# Fitting a nanobody to the aromatic face of a cold-shock protein

How does a binder cover exposed aromatic rings while also satisfying the charged and polar groups around them? That is the problem posed by this site on a cold-shock protein from the Terrabacteria group, and the binder facing it is a nanobody (VHH). None of these designs has been made or assayed, so all structures and outcomes are predictions.

Target sequence: MAIGTVKWFNAEKGYGFIAVDGAGDDVFVHYSAIETSGFRSLDEGQKVEFDVSQSPKGQQAEHVKPLS

Starting nanobody: DVQLVESGGGLVQAGGSLRLSCAASGFTFSSSDMYWGRQAPGKGREWVSFIDGGDGDTAYASSVKGRFTISRDNAKNTLYLQMNNLKPEDTALYYCAKITVLDSGDYFVSWGQGTQVTVSS

Structure prediction before any mutation:
């Protein structure tokens, strides 16, 4: 379980990047990983809670939940 | 076979400029989303800039907005990063990357070996 801040997200492309609180690589996020009942999008500067998984291309976010 | 070869790095004084190039082959460059990333010594990889394969929209990390410009030349299959007003904190290995995101939600990343940029104070 990690907390981070959205660096950039493009709703038309459906993906973006999260800066993880503390040290570490920026983490890729796909819209399908966003856990909301409504529109799956994120805003620059949005705080999020998420799980980090390893992939051949690096770390990626899963179970992404916006924080208010 | 995707190949990405970065060049144009070097040693530069603070306030200086460099232009990075990324030669691409093995895929349809003109329709591919591309980005630049960097990794400073002892730190994590940072996303720097993005350029859309479709309409050519660009995006930048806040730390480089107004100083860096991403561009592409589809006729030459080459991605560029113009870096102006360089600062010591810009010192890093810079790499270009291709992200492929499938309609299924699967994705994969291809990246080059990188080119070193060192900014002295």
């Amino acid at each position: 379980m990690a907390i981070g801040t959205v660096k950039w997200f493009n709703a038309e492309k459906g993906y973006g990047f999260i800066a993880v609180d503390g040290a570490g690589d920026d983490v890729f996020v796909h819209y399908s990983a966003i856990e909301t009942s409504g529109f799956r999008s994120l805003d620059e500067g949005q705080k999020v809670e998420f799980d980090v998984s390893q992939s051949p291309k690096g770390q990626q976010a899963e179970h992404v939940k916006p924080l208010s | 076979d995707v190949q990405l070869v970065e060049s144009g790095g070097g040693l530069v004084q603070a306030g200086g400029s460099l232009r990075l190039s990324c030669a691409a082959s093995g895929f349809t460059f003109s329709s591919s989303d591309m980005y630049w990333g960097r990794q400073a010594p002892g730190k994590g990889r940072e996303w720097v800039s993005f350029i859309d394969g479709g309409d050519g929209d660009t995006a930048y990390a806040s730390s480089v907005k107004g100083r860096f410009t991403i561009s592409r030349d589809n006729a030459k299959n080459t991605l560029y990063l113009q870096m102006n007003n360089l600062k010591p904190e810009d010192t890093a290995l810079y790499y270009c990357a291709k992200i492929t995101v499938l309609d299924s939600g699967d994705y994969f990343v291809s990246w080059g070996q990188g080119t070193q940029v060192t900014v002295s104070s």

Numbering runs sequentially along each chain and follows no antibody scheme. At the start, binder residues from the framework and all three CDR loops cover the target's Trp8, Tyr15, Phe17 and Phe28, while salt bridges reach its Lys7, Lys13 and Glu44. Each design applies one or two swaps to the best nanobody so far, called the current lead, and is compared with it.

## The CDR loops over the target's sheet

What happens when CDR3 receives p.Tyr107Leu and p.Phe108Tyr? Predicted binding is essentially unchanged, and the starting design remains the current lead. Leu107 lies against the target's Phe28 and Gln60, as the tyrosine does, and adds a backbone hydrogen bond to Gln60. Tyr108 rests on target Lys57, which phenylalanine only grazes.

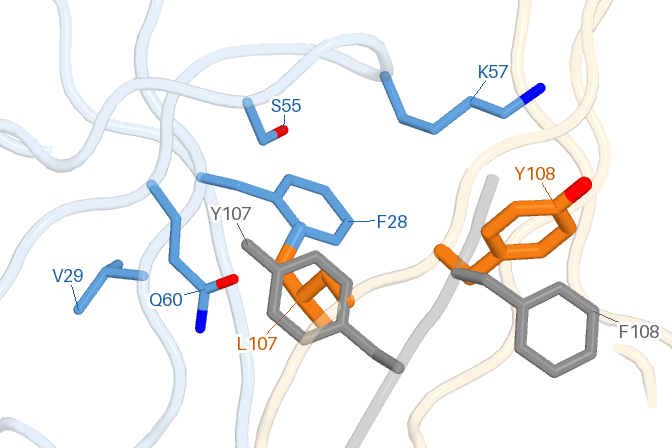
The swaps p.Tyr107Leu and p.Phe108Tyr, with old side chains gray, new ones orange, and target residues including Phe28, Lys57 and Gln60 blue. Throughout, dashed lines are the polar contacts of just the one model drawn; some don't hold up in repeat predictions, and the text doesn't count them.

How do p.Asp33Gly in CDR1 and p.Phe50Val in CDR2 fare? The design ranks about the same and is not kept. Gly33 gives up the salt bridge to target Lys13 and the hydrogen bond to target Tyr15, while position 50 moves from the target's Trp8 and Tyr15 to its Phe17. The nanobody shifts and finds new hydrogen bonds to target Lys13 and Lys57, which may offset the losses.

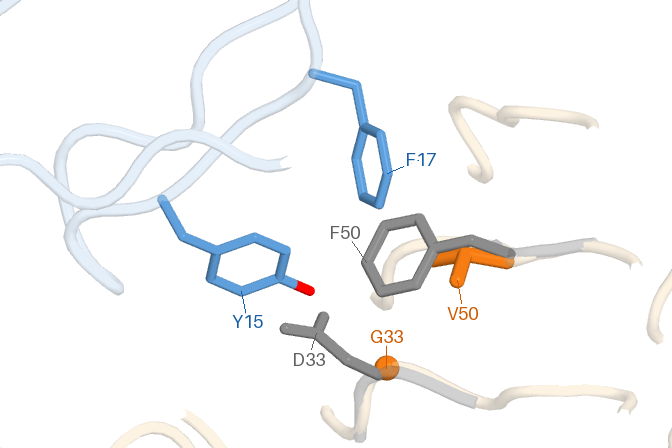
The swaps p.Asp33Gly and p.Phe50Val near target Tyr15 and Phe17, with the old binder laid onto the new pose.

What comes of p.Ile99Leu with p.Tyr107Gly in CDR3? The pair is predicted to be harmless, and the current lead stays. Position 99 trades the target's Phe17 for its Tyr15 and Phe28. Gly107 loses the tyrosine's packing but forms a backbone hydrogen bond to target Gln60, an interaction that needs no binder side chain.

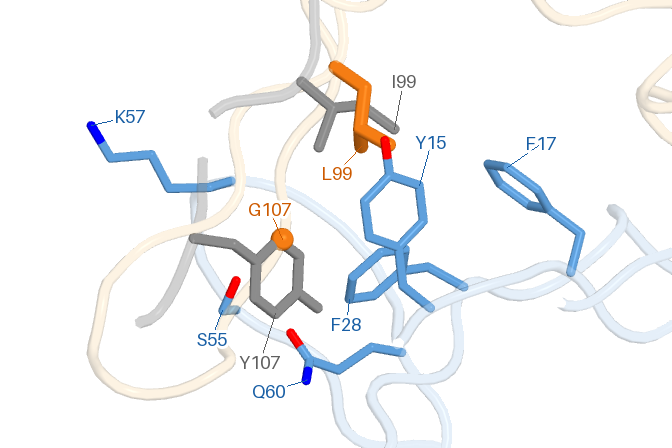
The swaps p.Ile99Leu and p.Tyr107Gly beside target Tyr15, Phe17, Phe28 and Gln60.

Does p.Val101Ile in CDR3 change the ranking? It ranks level with the current lead and is set aside. Both side chains meet the target's Tyr15 and Phe28, so the extra carbon reaches no new partner.

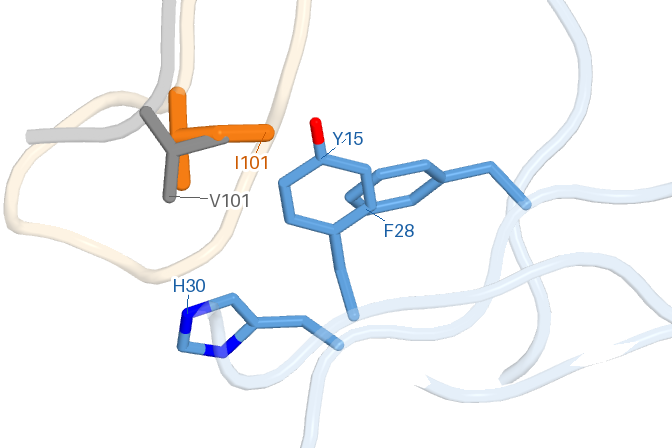
The swap p.Val101Ile with target Tyr15, Phe28 and His30.

What follows from p.Asp33Glu in CDR1 and p.Phe108Met in CDR3? Predicted affinity is lower. Glu33 keeps the salt bridge to target Lys13 but loses the hydrogen bond to target Tyr15, and Met108 is as marginal a contact as the phenylalanine. The binder's Tyr35 and Trp47 also leave target Phe17 and Trp8, respectively, for other partners. The longer acid may unsettle its neighbours, though neither swap is tried alone.

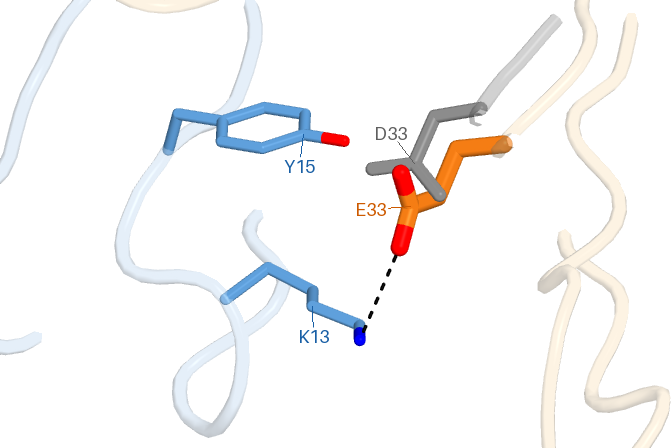
The swap p.Asp33Glu with target Lys13 and Tyr15.

## CDR2 and its neighbours around target Trp8 and Lys13

What does another acid in CDR2, p.Gly53Glu, do? Predicted binding is about the same, so the swap is dropped. Glycine hardly reaches target Lys13, whereas Glu53 forms a salt bridge with it, but the binder's Asp52 loses its own bridge to that lysine. One acid seems simply to replace another.

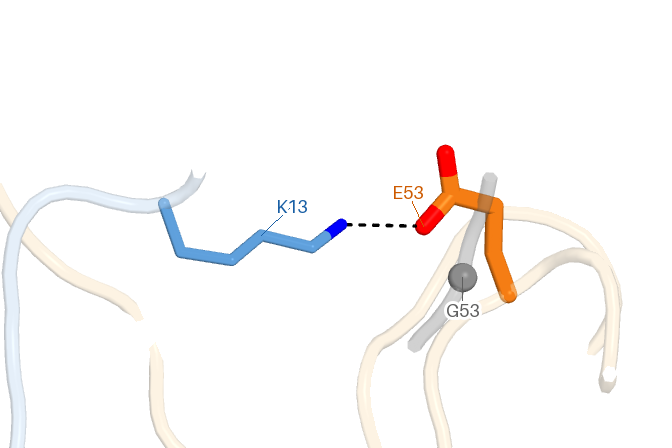
The swap p.Gly53Glu next to target Lys13.

And if p.Phe50Val is paired with p.Tyr107Phe? The design is neither superior nor inferior by the score, and the current lead holds. Val50 keeps target Trp8 but no longer reaches target Tyr15. Phe107 retains the target's Phe28 and Gln60 and adds its Gln59, so loss and gain may cancel.

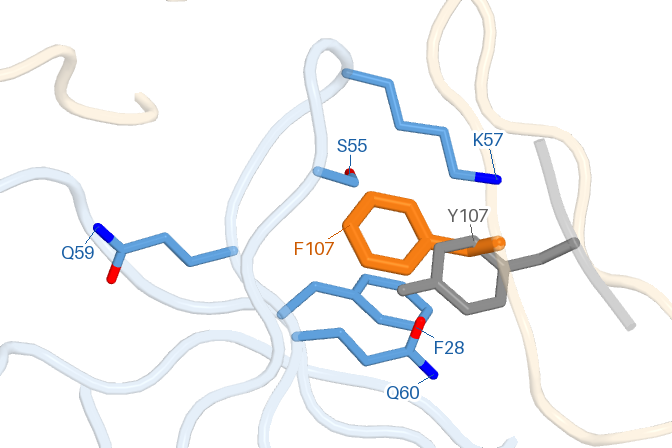
The swap p.Tyr107Phe among target Phe28, Gln59 and Gln60.

How does p.Phe50Trp fare on its own? It is predicted to be helpful, and this design becomes the current lead. Trp50 keeps the contacts with the target's Trp8 and Tyr15, adds a hydrogen bond to that tyrosine, and leans on target Lys13, against which the binder's Asp33 stops packing. An indole offers a broader face than a phenyl ring, plus an NH donor, which probably suits a patch mixing rings, a hydroxyl and a lysine's carbon chain.

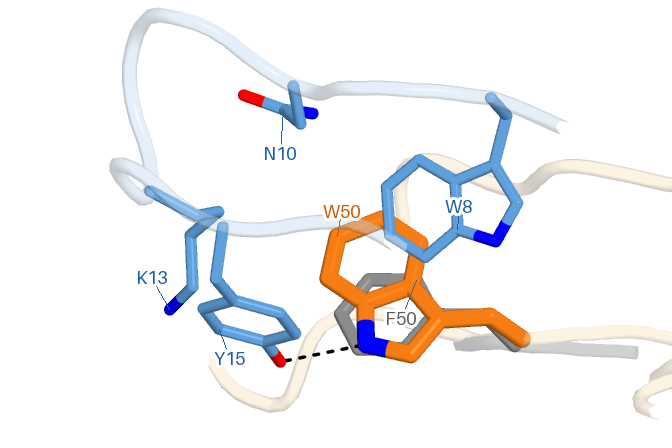
The swap p.Phe50Trp with target Trp8, Asn10, Lys13 and Tyr15.

What results from p.Trp50Phe together with p.Asp106Tyr in CDR3? The design ranks worse, so Trp50 stays. Phe50 loses the hydrogen bond to target Tyr15 and the contact with target Lys13. Tyr106 settles against target Gln60, which the aspartate only brushes. Losing the indole is a plausible cause, but the tyrosine may contribute.

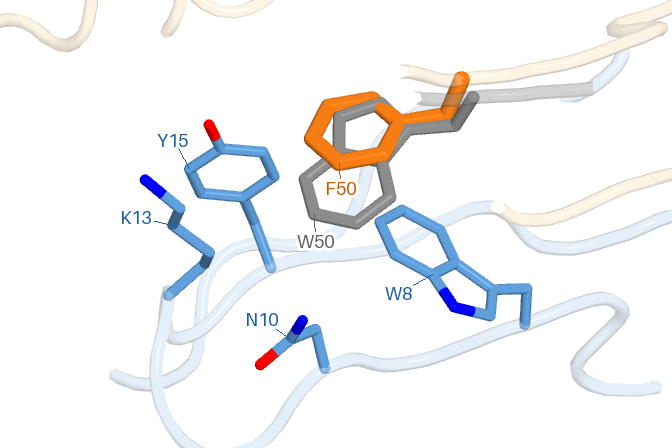
The swap p.Trp50Phe beside target Trp8, Asn10, Lys13 and Tyr15.

Where do p.Tyr35Val in CDR1 and p.Ala59Val in CDR2 leave the design? Predicted binding is reduced. Tyr35 lies against target Phe17, whereas Val35 makes no lasting contact with the target. Val59 meets target Trp8 just as alanine does. The lost ring contact is therefore the likelier explanation.

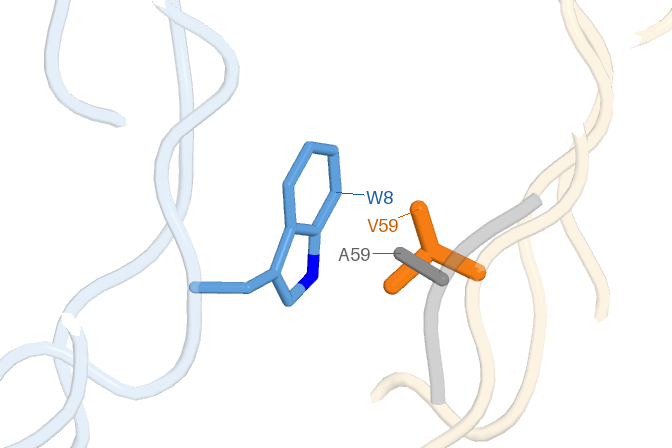
The swap p.Ala59Val next to target Trp8.

What about p.Tyr35Arg combined with p.Val101Ile? This design is inferior by the score. Arg35 still touches target Phe17 and gains a salt bridge to target Asp26, while Ile101 keeps the valine's partners. In the framework, however, Glu46 loses its salt bridge to target Lys7, and Trp47 loses its backbone hydrogen bond to that lysine and its contact with Phe17. Since p.Val101Ile is neutral in the starting design, suspicion falls on the arginine, whose new bridge may cost more than it returns.

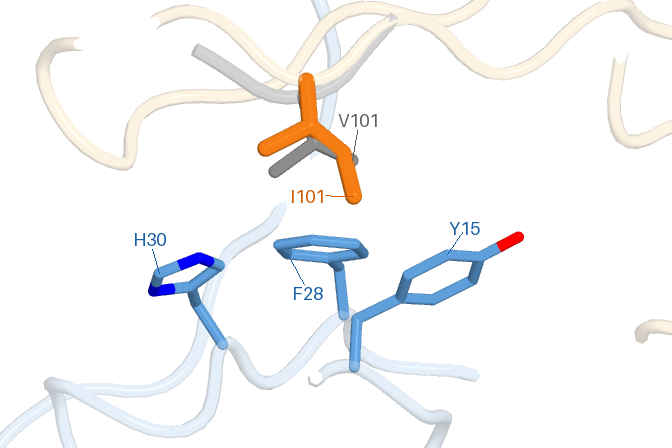
The swap p.Val101Ile near target Tyr15, Phe28 and His30.

## CDR3, target Phe28 and the polar rim

What happens when p.Ile99Leu and p.Tyr107Leu come together? Predicted affinity is higher, and both swaps join Trp50 in the current lead. In the previous lead, Ile99 touches the target's Tyr15 and Phe28; Leu99 spans these and its Phe17 too. Leu107 stays on Phe28 and gains a backbone hydrogen bond to target Gln60, giving up the tyrosine's packing there and its hydrogen bond to the backbone of target Gln59.

Leucine branches farther from the backbone than isoleucine, which may help it fit among the rings. Each swap also appears in an earlier neutral design with different partners, so neither can take the credit alone.

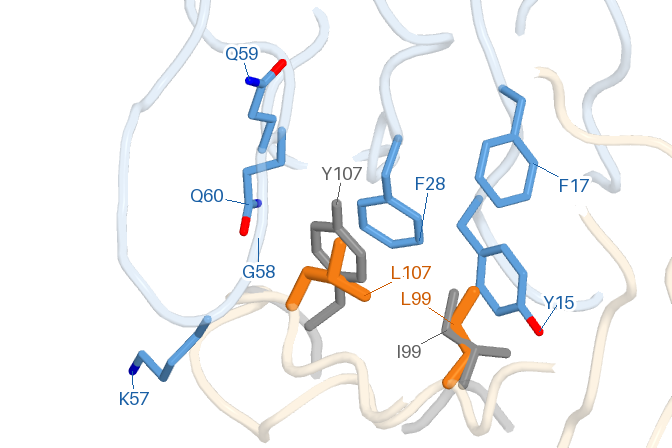
The swaps p.Ile99Leu and p.Tyr107Leu with target Tyr15, Phe17, Phe28, Gln59 and Gln60.

How does CDR3 respond to p.Leu99Ile with p.Val101Phe? The pair is predicted to be harmful. Leu99 reaches the target's Tyr15, Phe17 and Phe28, and Val101 its Tyr15, Phe28 and His30, but each replacement keeps only Tyr15. The bulky phenylalanine may prop the loop away from the sheet. A new salt bridge from binder Arg45 to target Asp25 does not make up the difference.

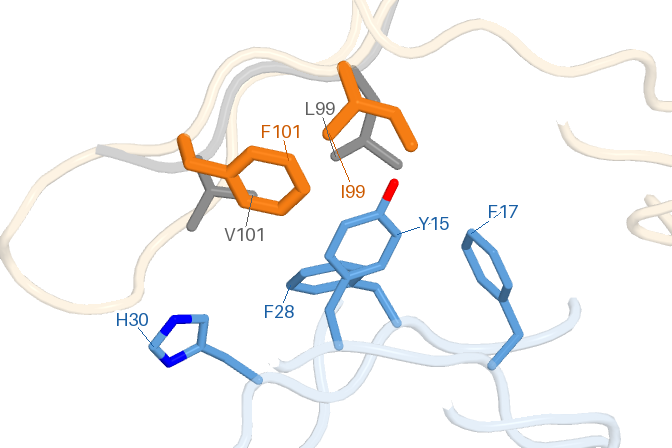
The swaps p.Leu99Ile and p.Val101Phe among target Tyr15, Phe17, Phe28 and His30.

What if p.Trp50Phe is accompanied by p.Leu107Gln? Predicted binding is roughly unchanged, and the current lead is retained. Phe50 lacks the hydrogen bond to target Tyr15 but this time keeps contact with target Lys13. Gln107 preserves the leucine's contacts and adds a hydrogen bond to the backbone of target Gln59. Either feature might cushion the loss of tryptophan.

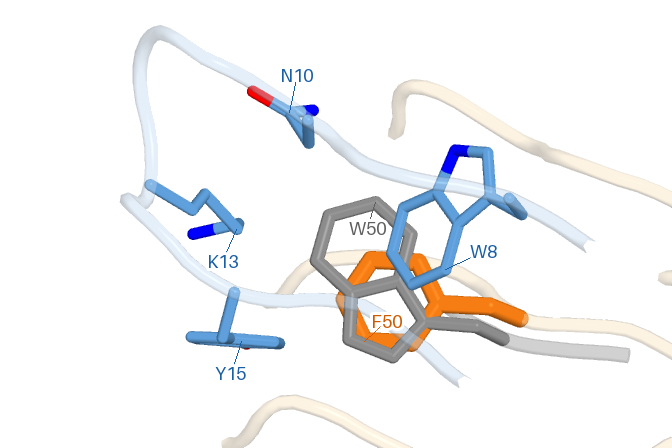
The swap p.Trp50Phe among target Trp8, Asn10, Lys13 and Tyr15.

What is the effect of replacing two acids, through p.Asp52Ile in CDR2 and p.Asp106Tyr in CDR3? The design ranks worse. Ile52 touches the target's Trp8 and Lys13 but cannot form the aspartate's salt bridge, and position 106 still only skims target Gln60. The nanobody shifts, and its Glu46 and Trp47 let go of target Lys7. New packing elsewhere apparently fails to repay these lost interactions.

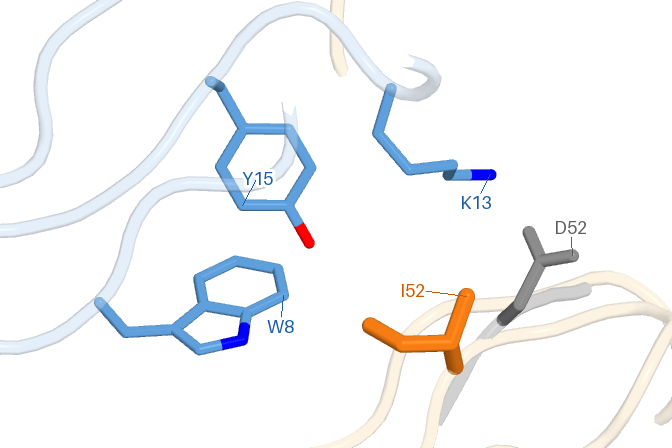
The swap p.Asp52Ile with target Trp8, Lys13 and Tyr15.

Does a positive charge in CDR3, p.Leu107Arg, make a difference? Predicted affinity is about the same, so Leu107 stays. Arg107 keeps the contact with target Phe28 and the backbone hydrogen bond to target Gln60. It also touches target Gly58 and bonds to the backbone of target Gln59, which shows that added contacts need not raise a ranking.

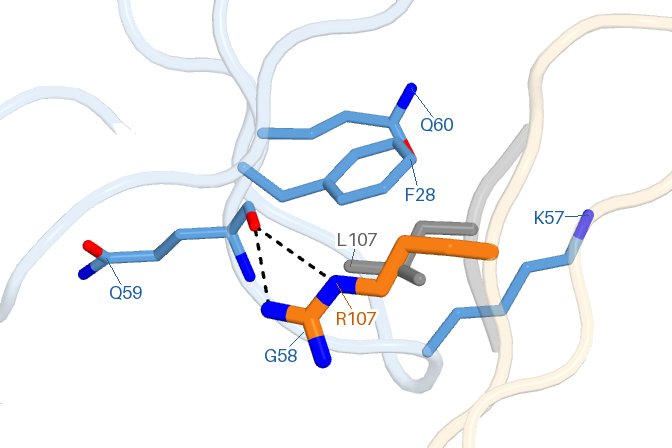
The swap p.Leu107Arg beside target Phe28, Gly58, Gln59 and Gln60.

How does p.Leu107Arg fare alongside p.Val109Asp, also in CDR3? The design is superior by the score and becomes the current lead. Arg107 makes the contacts just described and also lies along target Lys57, while binder Arg45 gains a salt bridge to target Asp25. Because the arginine alone is neutral, Asp109 appears to make the difference, at least in its company. Yet it scarcely touches Lys57, like the valine, so its direct contacts do not explain the gain. Its negative charge might ease the approach of arginine to lysine.

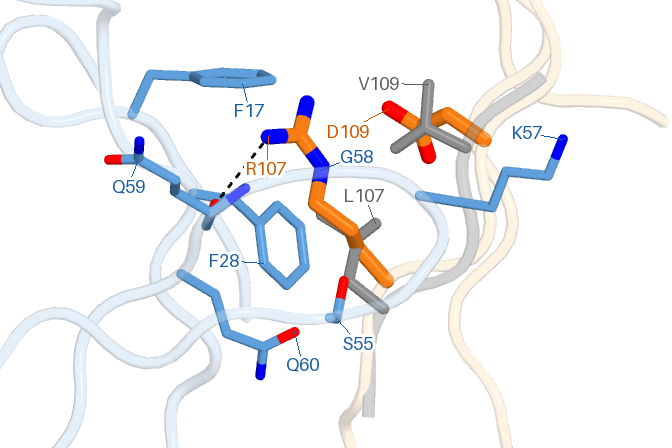
The swaps p.Leu107Arg and p.Val109Asp with target Phe28, Lys57, Gly58, Gln59 and Gln60.

## The whole interface

That design is the best overall. Relative to the start it carries p.Phe50Trp, p.Ile99Leu, p.Tyr107Arg and p.Val109Asp, and it ranks far better, although its interface is predicted with only moderate confidence.

Final nanobody: DVQLVESGGGLVQAGGSLRLSCAASGFTFSSSDMYWGRQAPGKGREWVSWIDGGDGDTAYASSVKGRFTISRDNAKNTLYLQMNNLKPEDTALYYCAKLTVLDSGDRFDSWGQGTQVTVSS

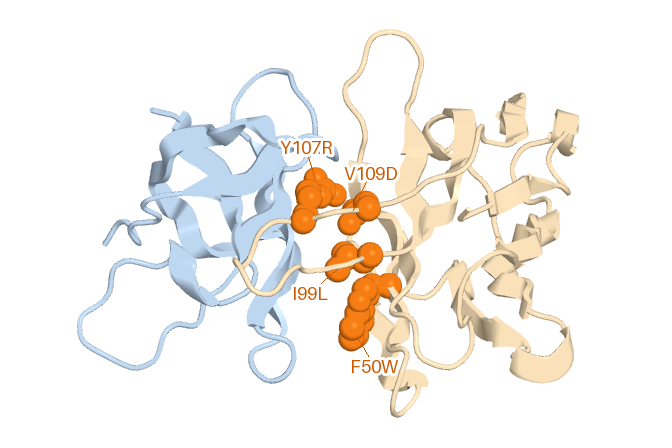
The final complex, with the target pale blue, the binder pale orange, and side chains that differ from the start shown as orange spheres.

The predictions favor a binder that covers the target's aromatic face with well-fitted side chains: tryptophan at 50, tyrosine at 35, leucine at 99 and a modest aliphatic residue at 101. The framework belongs to this interface too, with Trp47 lying across the target's Lys7, Trp8 and Phe17, and Arg45 holding its Asp25 and Asp26.

At the rim, they favor keeping the binder's Asp33 and Asp52 paired with target Lys13. Binder position 107 tolerates many side chains and does best as arginine accompanied by Asp109.

The choices to avoid, each seen only in paired swaps, are valine or arginine at 35, phenylalanine at 101, glutamate at 33, isoleucine at 52 and tyrosine at 106. More generally, the predictions favor adding a contact while leaving the neighbouring ring packing and polar pairs in place.